# Tuning a nanobody against phosphoribosyl-AMP cyclohydrolase

The surface this nanobody covers is a patchwork of loops, short stretches of strand and the end of a helix, with greasy side chains scattered among polar ones. It belongs to our target, phosphoribosyl-AMP cyclohydrolase from Nitrosopumilaceae.

Target sequence: MLKTINEIDFEKRNGLIPVVVQDINTKDIVMLAYINKNALSKTMDTGNAWFWSTSHNKMWMKGEESGNIQPVKKILVDCDSDAIVYLVDSFKPVCHTGNKSCFHNELQ

Starting nanobody: QVQLVESGGGLVQPGGRLRLSCAASGFLSGIYISQWYRQSPGTERELVAAINGLTGRTDYGDSVKGRFTISRDNAKTTVYLEMNSLKPEDTATYYCSAQKGLDEYWGRGTQVTVSS

Here is the predicted structure of the unmutated complex.
């Protein structure tokens, strides 16, 4: 079912929702971040992956410093409309650590 | 509606060079990402190069980095792929694509064959 940006529940978590970034080809989960409505709107308008930095309180675009481009091909919304997935088709690496995924350490 | 037309493909010897062009028709306002893909028979389509129309930043697949250059002429609404030091492994159909938001547009492809 198609959803509009106004159907996304930003109220539940004070203007923010989690976003999972998944590689559209490998299906790897590459990172988790947060977005506000403006960041999601910018992603939909540009095809670039925009996020909200909770630590710096600002919007940022993936790759604006590094030059690594993360084209968003599709956006999926969960059934409660309070979380999303950016499906991306990007070169490697995705994480600033140089790894293909930010999820490369194991908890024991 | 955006239509994309690739040109510049052909047969070239190893070590040669080619320049592919991707001309867009229609209004290009809102096109922020342009890409080149390639596909050889029996393989999946591979992202080769991308350019961010907003920042001018470029990115490349490992197999072509240092040999291929993507660029975009915003005034002429054309995306280029300069291919240098061509290898037989670069033989493929090359496709350009463009994103207007989440809407994706594709060309029909141009053949590049690298053979002695």
């Amino acid at each position: 079912m198609l959803k509009t940006i106004n159907e996304i529940d930003f109220e539940k978590r004070n203007g923010l929702i989690p976003v999972v970034v998944q590689d559209i080809n490998t299906k790897d989960i590459v990172m988790l971040a947060y977005i506000n409505k403006n960041a999601l709107s910018k992603t939909m308008d540009t095809g670039n992956a925009w996020f909200w930095s909770t630590s710096h309180n600002k919007m940022w675009m993936k790759g604006e410093e590094s030059g690594n481009i993360q084209p968003v091909k599709k956006i999926l919304v969960d059934c409660d409309s309070d979380a999303i997935v950016y499906l991306v088709d990007s070169f490697k690496p995705v994480c600033h650590t140089g790894n293909k995924s930010c999820f490369h350490n194991e908890l024991q | 509606q955006v239509q994309l037309v690739e040109s510049g493909g052909g047969l070239v010897q190893p070590g040669g060079r080619l320049r592919l062009s991707c001309a867009a028709s229609g209004f290009l306002s809102g096109i922020y990402i342009s890409q080149w893909y390639r596909q050889s028979p029996g393989t999946e389509r591979e992202l080769v190069a991308a350019i961010n129309g907003l920042t001018g930043r470029t990115d490349y697949g490992d197999s072509v980095k240092g040999r291929f250059t993507i660029s975009r002429d915003n005034a002429k609404t054309t995306v280029y792929l300069e291919m240098n030091s061509l290898k037989p492994e670069d033989t493929a159909t090359y496709y350009c694509s463009a994103q207007k938001g989440l809407d994706e547009y594709w060309g029909r492809g141009t053949q590049v064959t690298v053979s002695s």

The effect of each sequence change is inferred by computer, so structures and outcomes alike are predictions, not measurements. Numbering is sequential along each chain, with no antibody scheme. Each step mutates the baseline, the best design so far.

## Y32->L and L102->F

What would you expect Y32->L and L102->F to do to binding?

Result: Probably weaken it greatly.

In the baseline, Y32 of CDR1 rests on target T46, and L102 of CDR3 lies against target V72 and I75, a natural hydrophobic match. The variant has no reliable placement, so we can only suspect that phenylalanine fits poorly or that the tyrosine ring is missed.

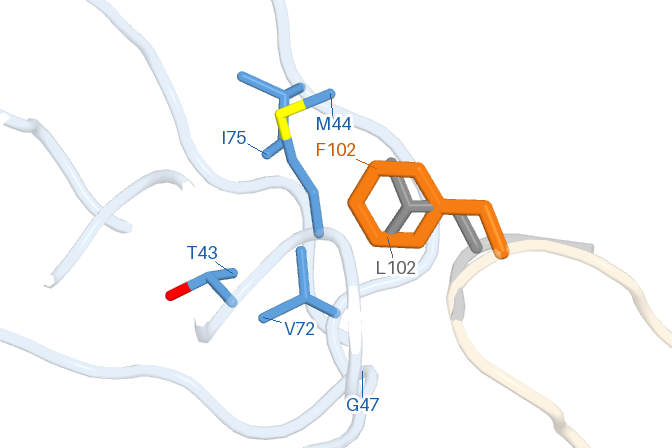
L102->F near target V72 and I75, with the old side chain gray, the new one orange and target residues blue. Only one of the repeated predictions is pictured each time, with dashes for its possible hydrogen bonds; a bond that most other predictions lack is treated as absent in the text.

## I51->V and G101->R

Is the variant with I51->V and G101->R affinity-enhancing, affinity-reducing or neutral?

Result: Affinity-reducing, by prediction.

I51 in CDR2 only grazes target I69, while G101 in CDR3 skims target M44 through G47, where the helix ends. Arginine may need more room than that spot offers, though the variant's position is too uncertain to tell.

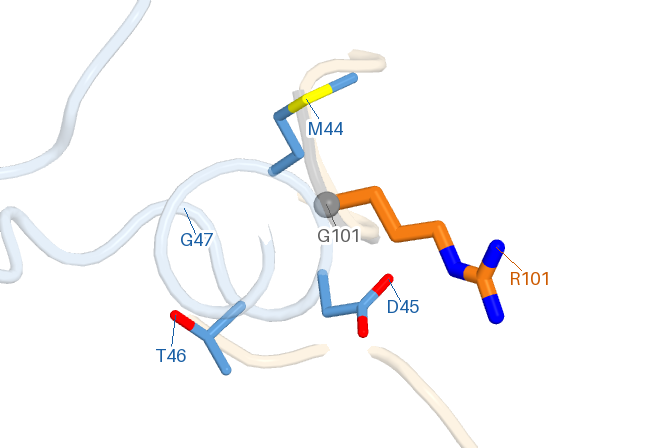
G101->R beside target M44, D45, T46 and G47.

## G101->F and E104->R

Do G101->F and E104->R compromise recognition of the target?

Result: Yes, predicted recognition suffers badly.

E104 in CDR3 forms a salt bridge with target K73, and arginine would put like charges together. Phenylalanine also adds bulk beside the helix. Either could explain why no dependable complex emerges.

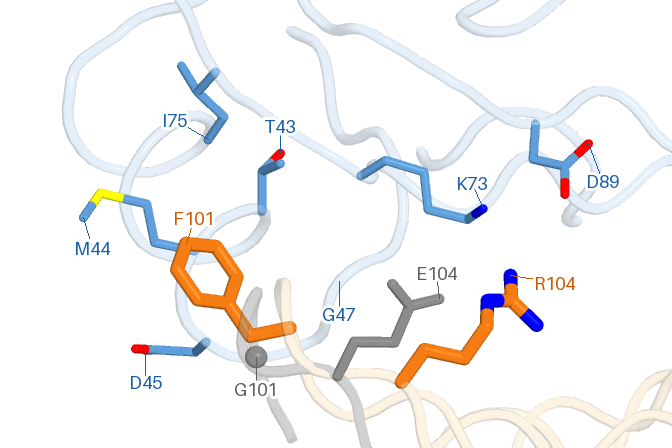
G101->F and E104->R, with target M44, D45, G47 and K73.

## I51->V and N52->D

How should I51->V and N52->D affect binding strength?

Result: They probably strengthen it.

V51 brushes target I69 just as isoleucine did. Aspartate, about the size of asparagine, keeps position 52's hydrogen bond to target N48 but loses its packing against I69. Nearby, the binder's R57 gains a hydrogen bond to the backbone of target G63, and its D59 meets target N68. CDR2 may simply sit better. Both mutations join the baseline.

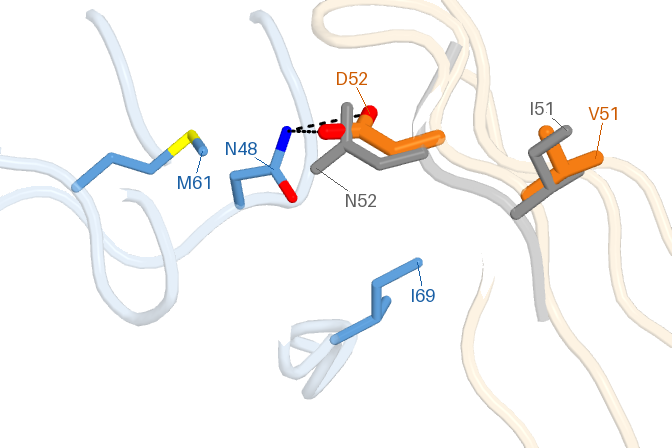
N52->D and I51->V near target N48, M61 and I69.

## D52->H, R57->V and D59->K

How would you classify D52->H, R57->V and D59->K together: enhancing, reducing or neutral?

Result: Strongly reducing for predicted affinity.

H52 touches target N48 without hydrogen bonding to it. V57 reaches target G67 and I69 but cannot replace arginine's bonds to the backbone of G63 and E64. K59 trades a bond to the target's I69 backbone for one to N68. CDR2 seems to give up more polar anchors than it gains.

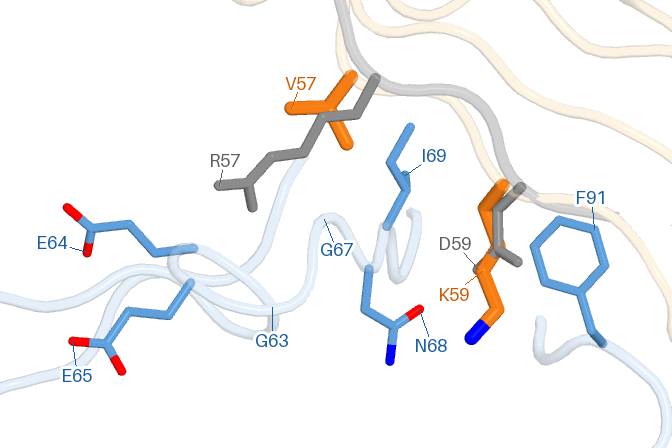
D59->K and R57->V, with target G63, E64, N68, I69 and F91.

## V51->I, R57->E and D103->G

Is recognition impaired by V51->I, R57->E and D103->G?

Result: Yes, severely, in the prediction.

Isoleucine is the original residue at 51, and D103 in CDR3 has no lasting target contact. That makes R57->E the natural suspect, since it removes a hydrogen bond donor and puts negative charge near target E64. Without a trustworthy complex, this remains an inference.

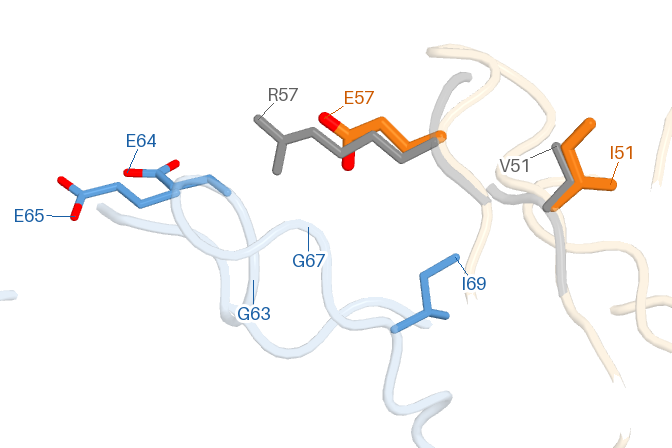
R57->E and V51->I laid onto the baseline's pose, near target G63, E64 and I69.

## D59->K, G101->L and L102->I

What might D59->K, G101->L and L102->I do to binding?

Result: Probably weaken it sharply.

D59 nestles among target N68, I69 and F91, and lysine is longer and oppositely charged. In CDR3, leucine adds bulk by the helix, while isoleucine reshapes the contact with target V72 and I75. The variant finds no clear position, leaving the cause open.

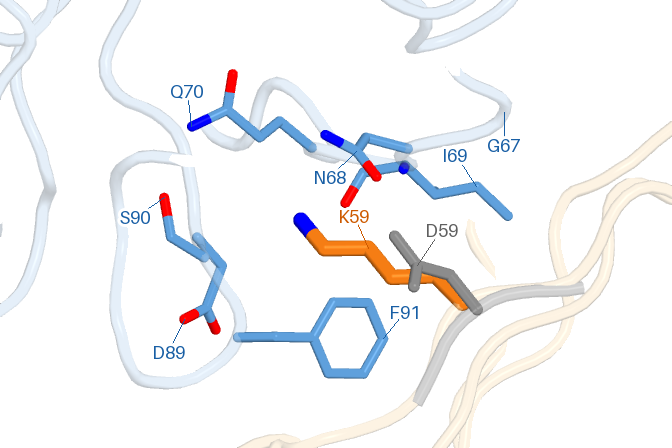
D59->K laid onto the baseline's pose, near target N68, I69 and F91.

## A50->P, T55->I and L102->F

Do A50->P, T55->I and L102->F raise affinity, lower it or leave it alone?

Result: They are predicted to lower it greatly.

In CDR2, A50 sits against target I69 and F91, and T55 lightly touches target M61. Proline could distort the strand at 50, and phenylalanine again replaces the leucine facing target V72 and I75. No credible complex is available to separate these effects.

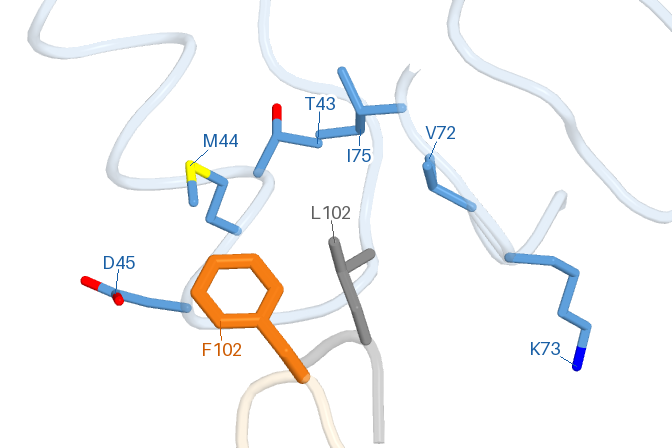
L102->F laid onto the baseline's pose, near target V72, K73 and I75.

## A50->G, G53->T and D59->G

Do A50->G, G53->T and D59->G hurt recognition?

Result: No, predicted recognition improves.

Both new glycines retain only light contact with target I69 and F91, and T53 has no steady partner. However, the binder's T58 now forms a backbone-to-backbone hydrogen bond with target I69, its I33 reaches target N48, and its R57 exchanges target G67 for M61. Removing side chains plausibly lets the two backbones approach. All three mutations enter the baseline.

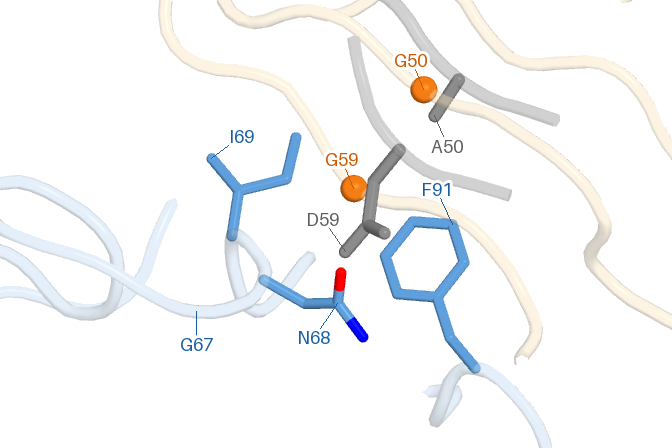
D59->G and A50->G beside target N68, I69 and F91.

## I33->F, G50->E and E104->Y

What would you expect from I33->F, G50->E and E104->Y?

Result: Probably much weaker binding.

The binder shifts. In CDR1, F33 leaves target G47 and picks up I69 and Q70. E50 forms a salt bridge with target K92, while Y104 has only a hydrogen bond and packing where glutamate bridged to target K73. The binder's Q35 and D52 lose their bonds to target K73 and N48. An attractive new charge pair apparently cannot pay for these losses.

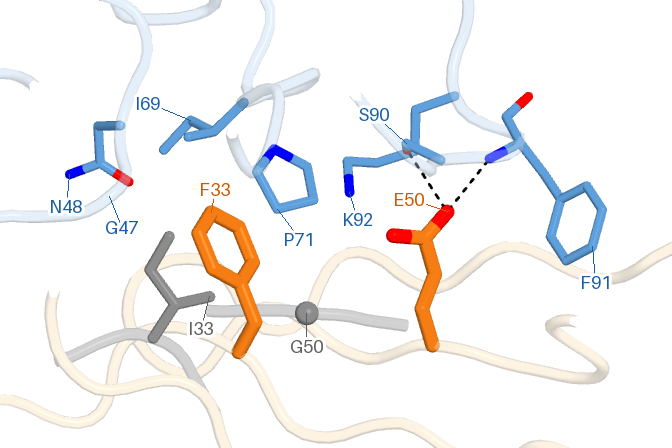
I33->F and G50->E, with target N48, I69, P71, F91 and K92.

## I33->F, V51->L and G59->R

Where does the variant with I33->F, V51->L and G59->R fall: enhancing, reducing or neutral?

Result: Its predicted affinity is greatly reduced.

F33 keeps isoleucine's partners and adds target I69, L51 drifts out of contact, and R59 leans on target N68 and F91. Yet the binder's D52 loses its bond to target N48, and framework Y37 and L47 stop packing against target D89. The added bulk may prop the surfaces apart.

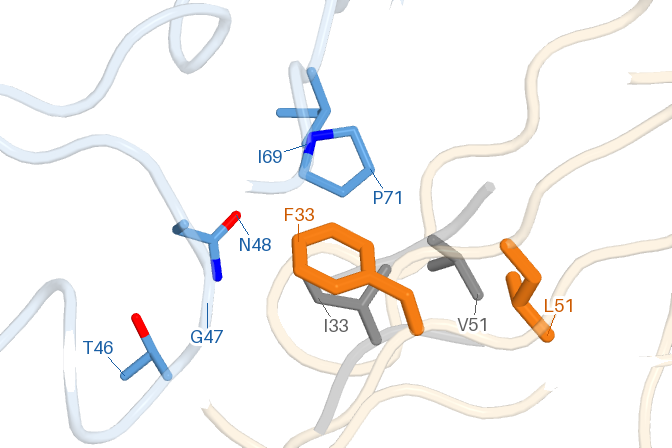
I33->F and V51->L near target G47, N48, I69 and P71.

## I33->S and L102->I

Do I33->S and L102->I compromise recognition?

Result: Yes, the predicted loss is large.

S33 hydrogen bonds to target N48 and the T46 backbone, but abandons isoleucine's packing against G47 and P71. I102 keeps target I75 and loses V72. The binder's T58 also loses its backbone bond to target I69. New polar contacts seem a poor exchange for hydrophobic fit here.

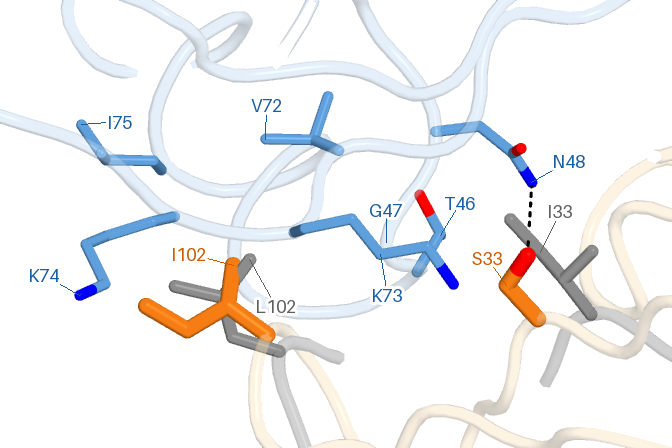
L102->I and I33->S, with target T46, N48, V72 and I75.

## D52->Y, T58->Y and G59->T

Which way should D52->Y, T58->Y and G59->T move binding?

Result: They probably weaken it.

Y52 still meets target I69 but drops the hydrogen bond to N48. Y58 loses the backbone pairing with target I69, and T59 settles against target F91. Framework packing against target D89 also goes. Tyrosine may be too long to serve N48 as aspartate does.

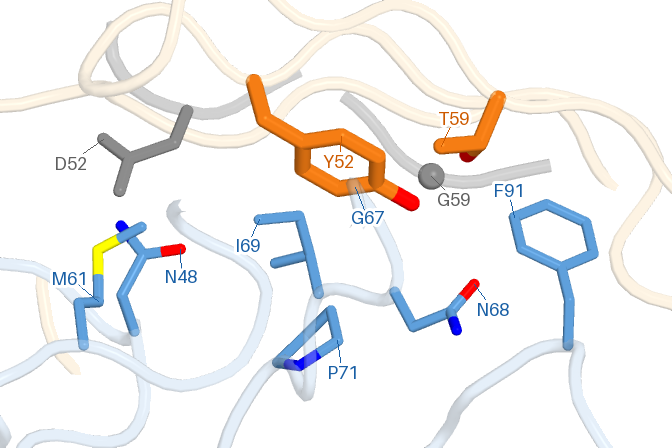
D52->Y and G59->T near target N48, I69 and F91.

## I33->M, G50->L and G101->S

Are I33->M, G50->L and G101->S together affinity-enhancing, affinity-reducing or neutral?

Result: Heavily affinity-reducing, as modelled.

M33 and S101 keep their predecessors' contacts. L50 presses against target I69, P71 and F91, seemingly a good greasy match. But the binder's T58 loses its backbone bond and its R57 leaves target M61, so leucine may act as a wedge.

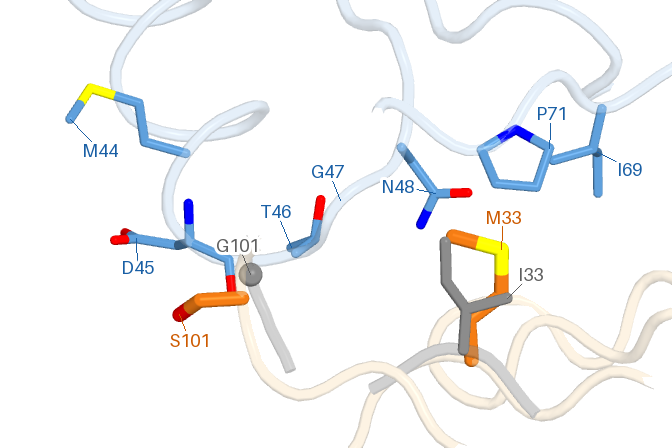
I33->M and G101->S, with target D45, T46, G47, N48 and P71.

## I31->V, I33->V and G50->S

Does recognition suffer with I31->V, I33->V and G50->S?

Result: Yes, it is predicted to suffer greatly.

V31 preserves CDR1's contact with target T46, but the shorter V33 loses target G47 and P71 and only grazes N48. S50 contacts target I69 and F91, while backbone bonds from the binder's T58, Y60 and D62 to target I69, N68 and K92 disappear. Even small changes in volume appear to unseat this region.

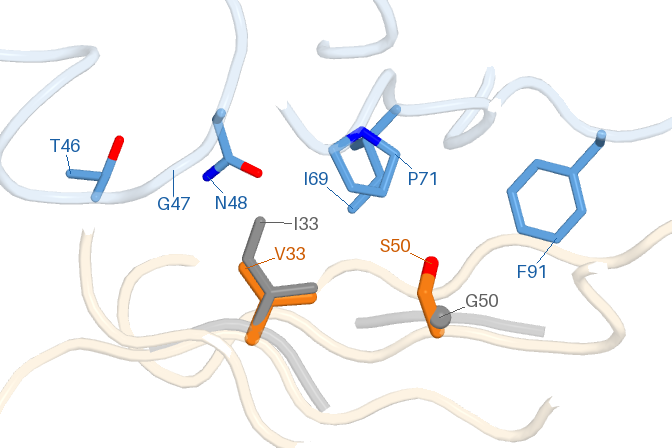
I33->V and G50->S near target N48, I69, P71 and F91.

## D52->H, T55->P and G59->L

What should D52->H, T55->P and G59->L do to binding strength?

Result: Probably reduce it a great deal.

Histidine again touches target N48 without a hydrogen bond, and P55 gives up target M61. L59 lies against target I69 and F91, but the binder's Y60 and D62 lose their backbone bonds, as if leucine holds that stretch away.

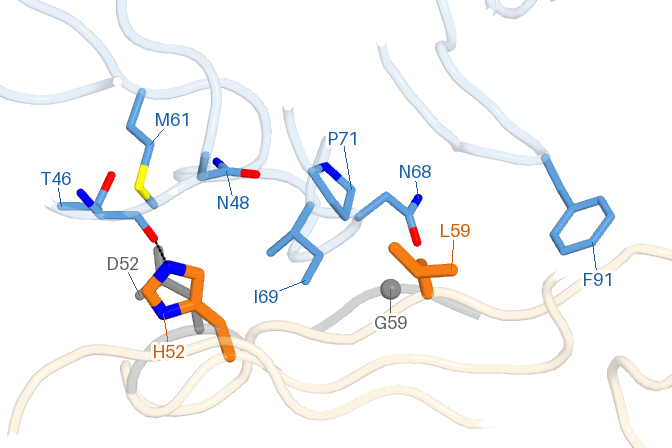
D52->H and G59->L, with target N48, N68, I69 and F91.

## Y32->W, D52->T and T58->Y

How would you class Y32->W, D52->T and T58->Y: enhancing, reducing or neutral?

Result: Enhancing for predicted affinity.

T52 keeps the hydrogen bond to target N48 and packs against both N48 and I69, which suits a small, partly greasy side chain. W32 loses tyrosine's faint touch on target T46, and Y58 trades its backbone bond for light contact with target S66 and G67. In the framework, R45 gains a salt bridge to target D89, while E44 and L47 reach target N25 and P71. No single mutation can take the credit, and all three are kept.

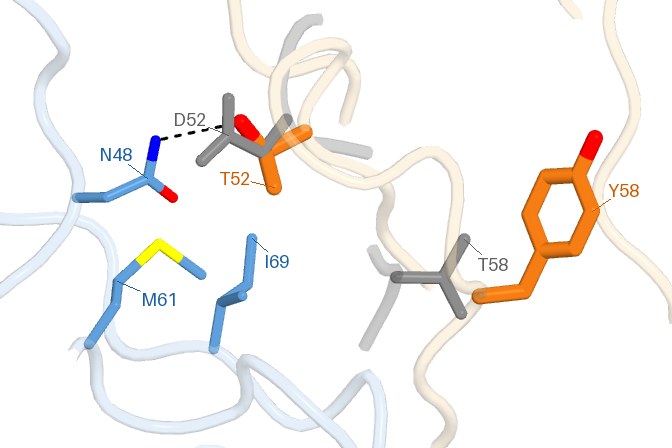
D52->T and T58->Y near target N48, M61 and I69.

## What this target wants

The best design is predicted to bind far better than the start, with a confidently modelled interface. It carries Y32->W, A50->G, I51->V, N52->T, G53->T, T58->Y and D59->G.

Its sequence: QVQLVESGGGLVQPGGRLRLSCAASGFLSGIWISQWYRQSPGTERELVAGVTTLTGRYGYGDSVKGRFTISRDNAKTTVYLEMNSLKPEDTATYYCSAQKGLDEYWGRGTQVTVSS

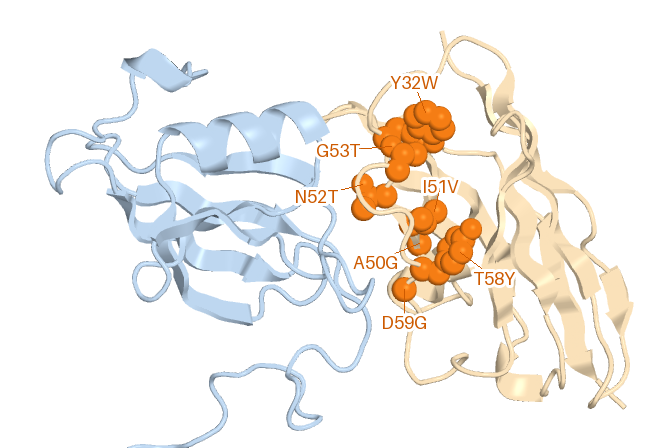
The whole complex, with the target pale blue, the binder pale orange and side chains that differ from the start as orange spheres.

Because mutations always come in groups, these preferences are inferences. The predictions favor polar partners for the target's charges: binder Q35, Y37, Q99 and E104 around K73, and Y37 and R45 at D89. They also favor closely fitted aliphatic side chains, with I33 against target G47 and P71, L47 against F91, and L102 against V72 and I75.

In CDR2, they favor a small hydrogen-bonding residue at 52 for target N48, and arginine at 57 for the backbone around target E64. Glycines at 50 and 59 seem to leave room for backbone bonds, which in the best design join binder G59, Y60 and D62 to target G67, N68 and K92.

The predictions argue against bulk at binder positions 50, 59 and 101, rings at 52, charge reversal at 57 or 104, and replacing I33 or L102, even with close relatives.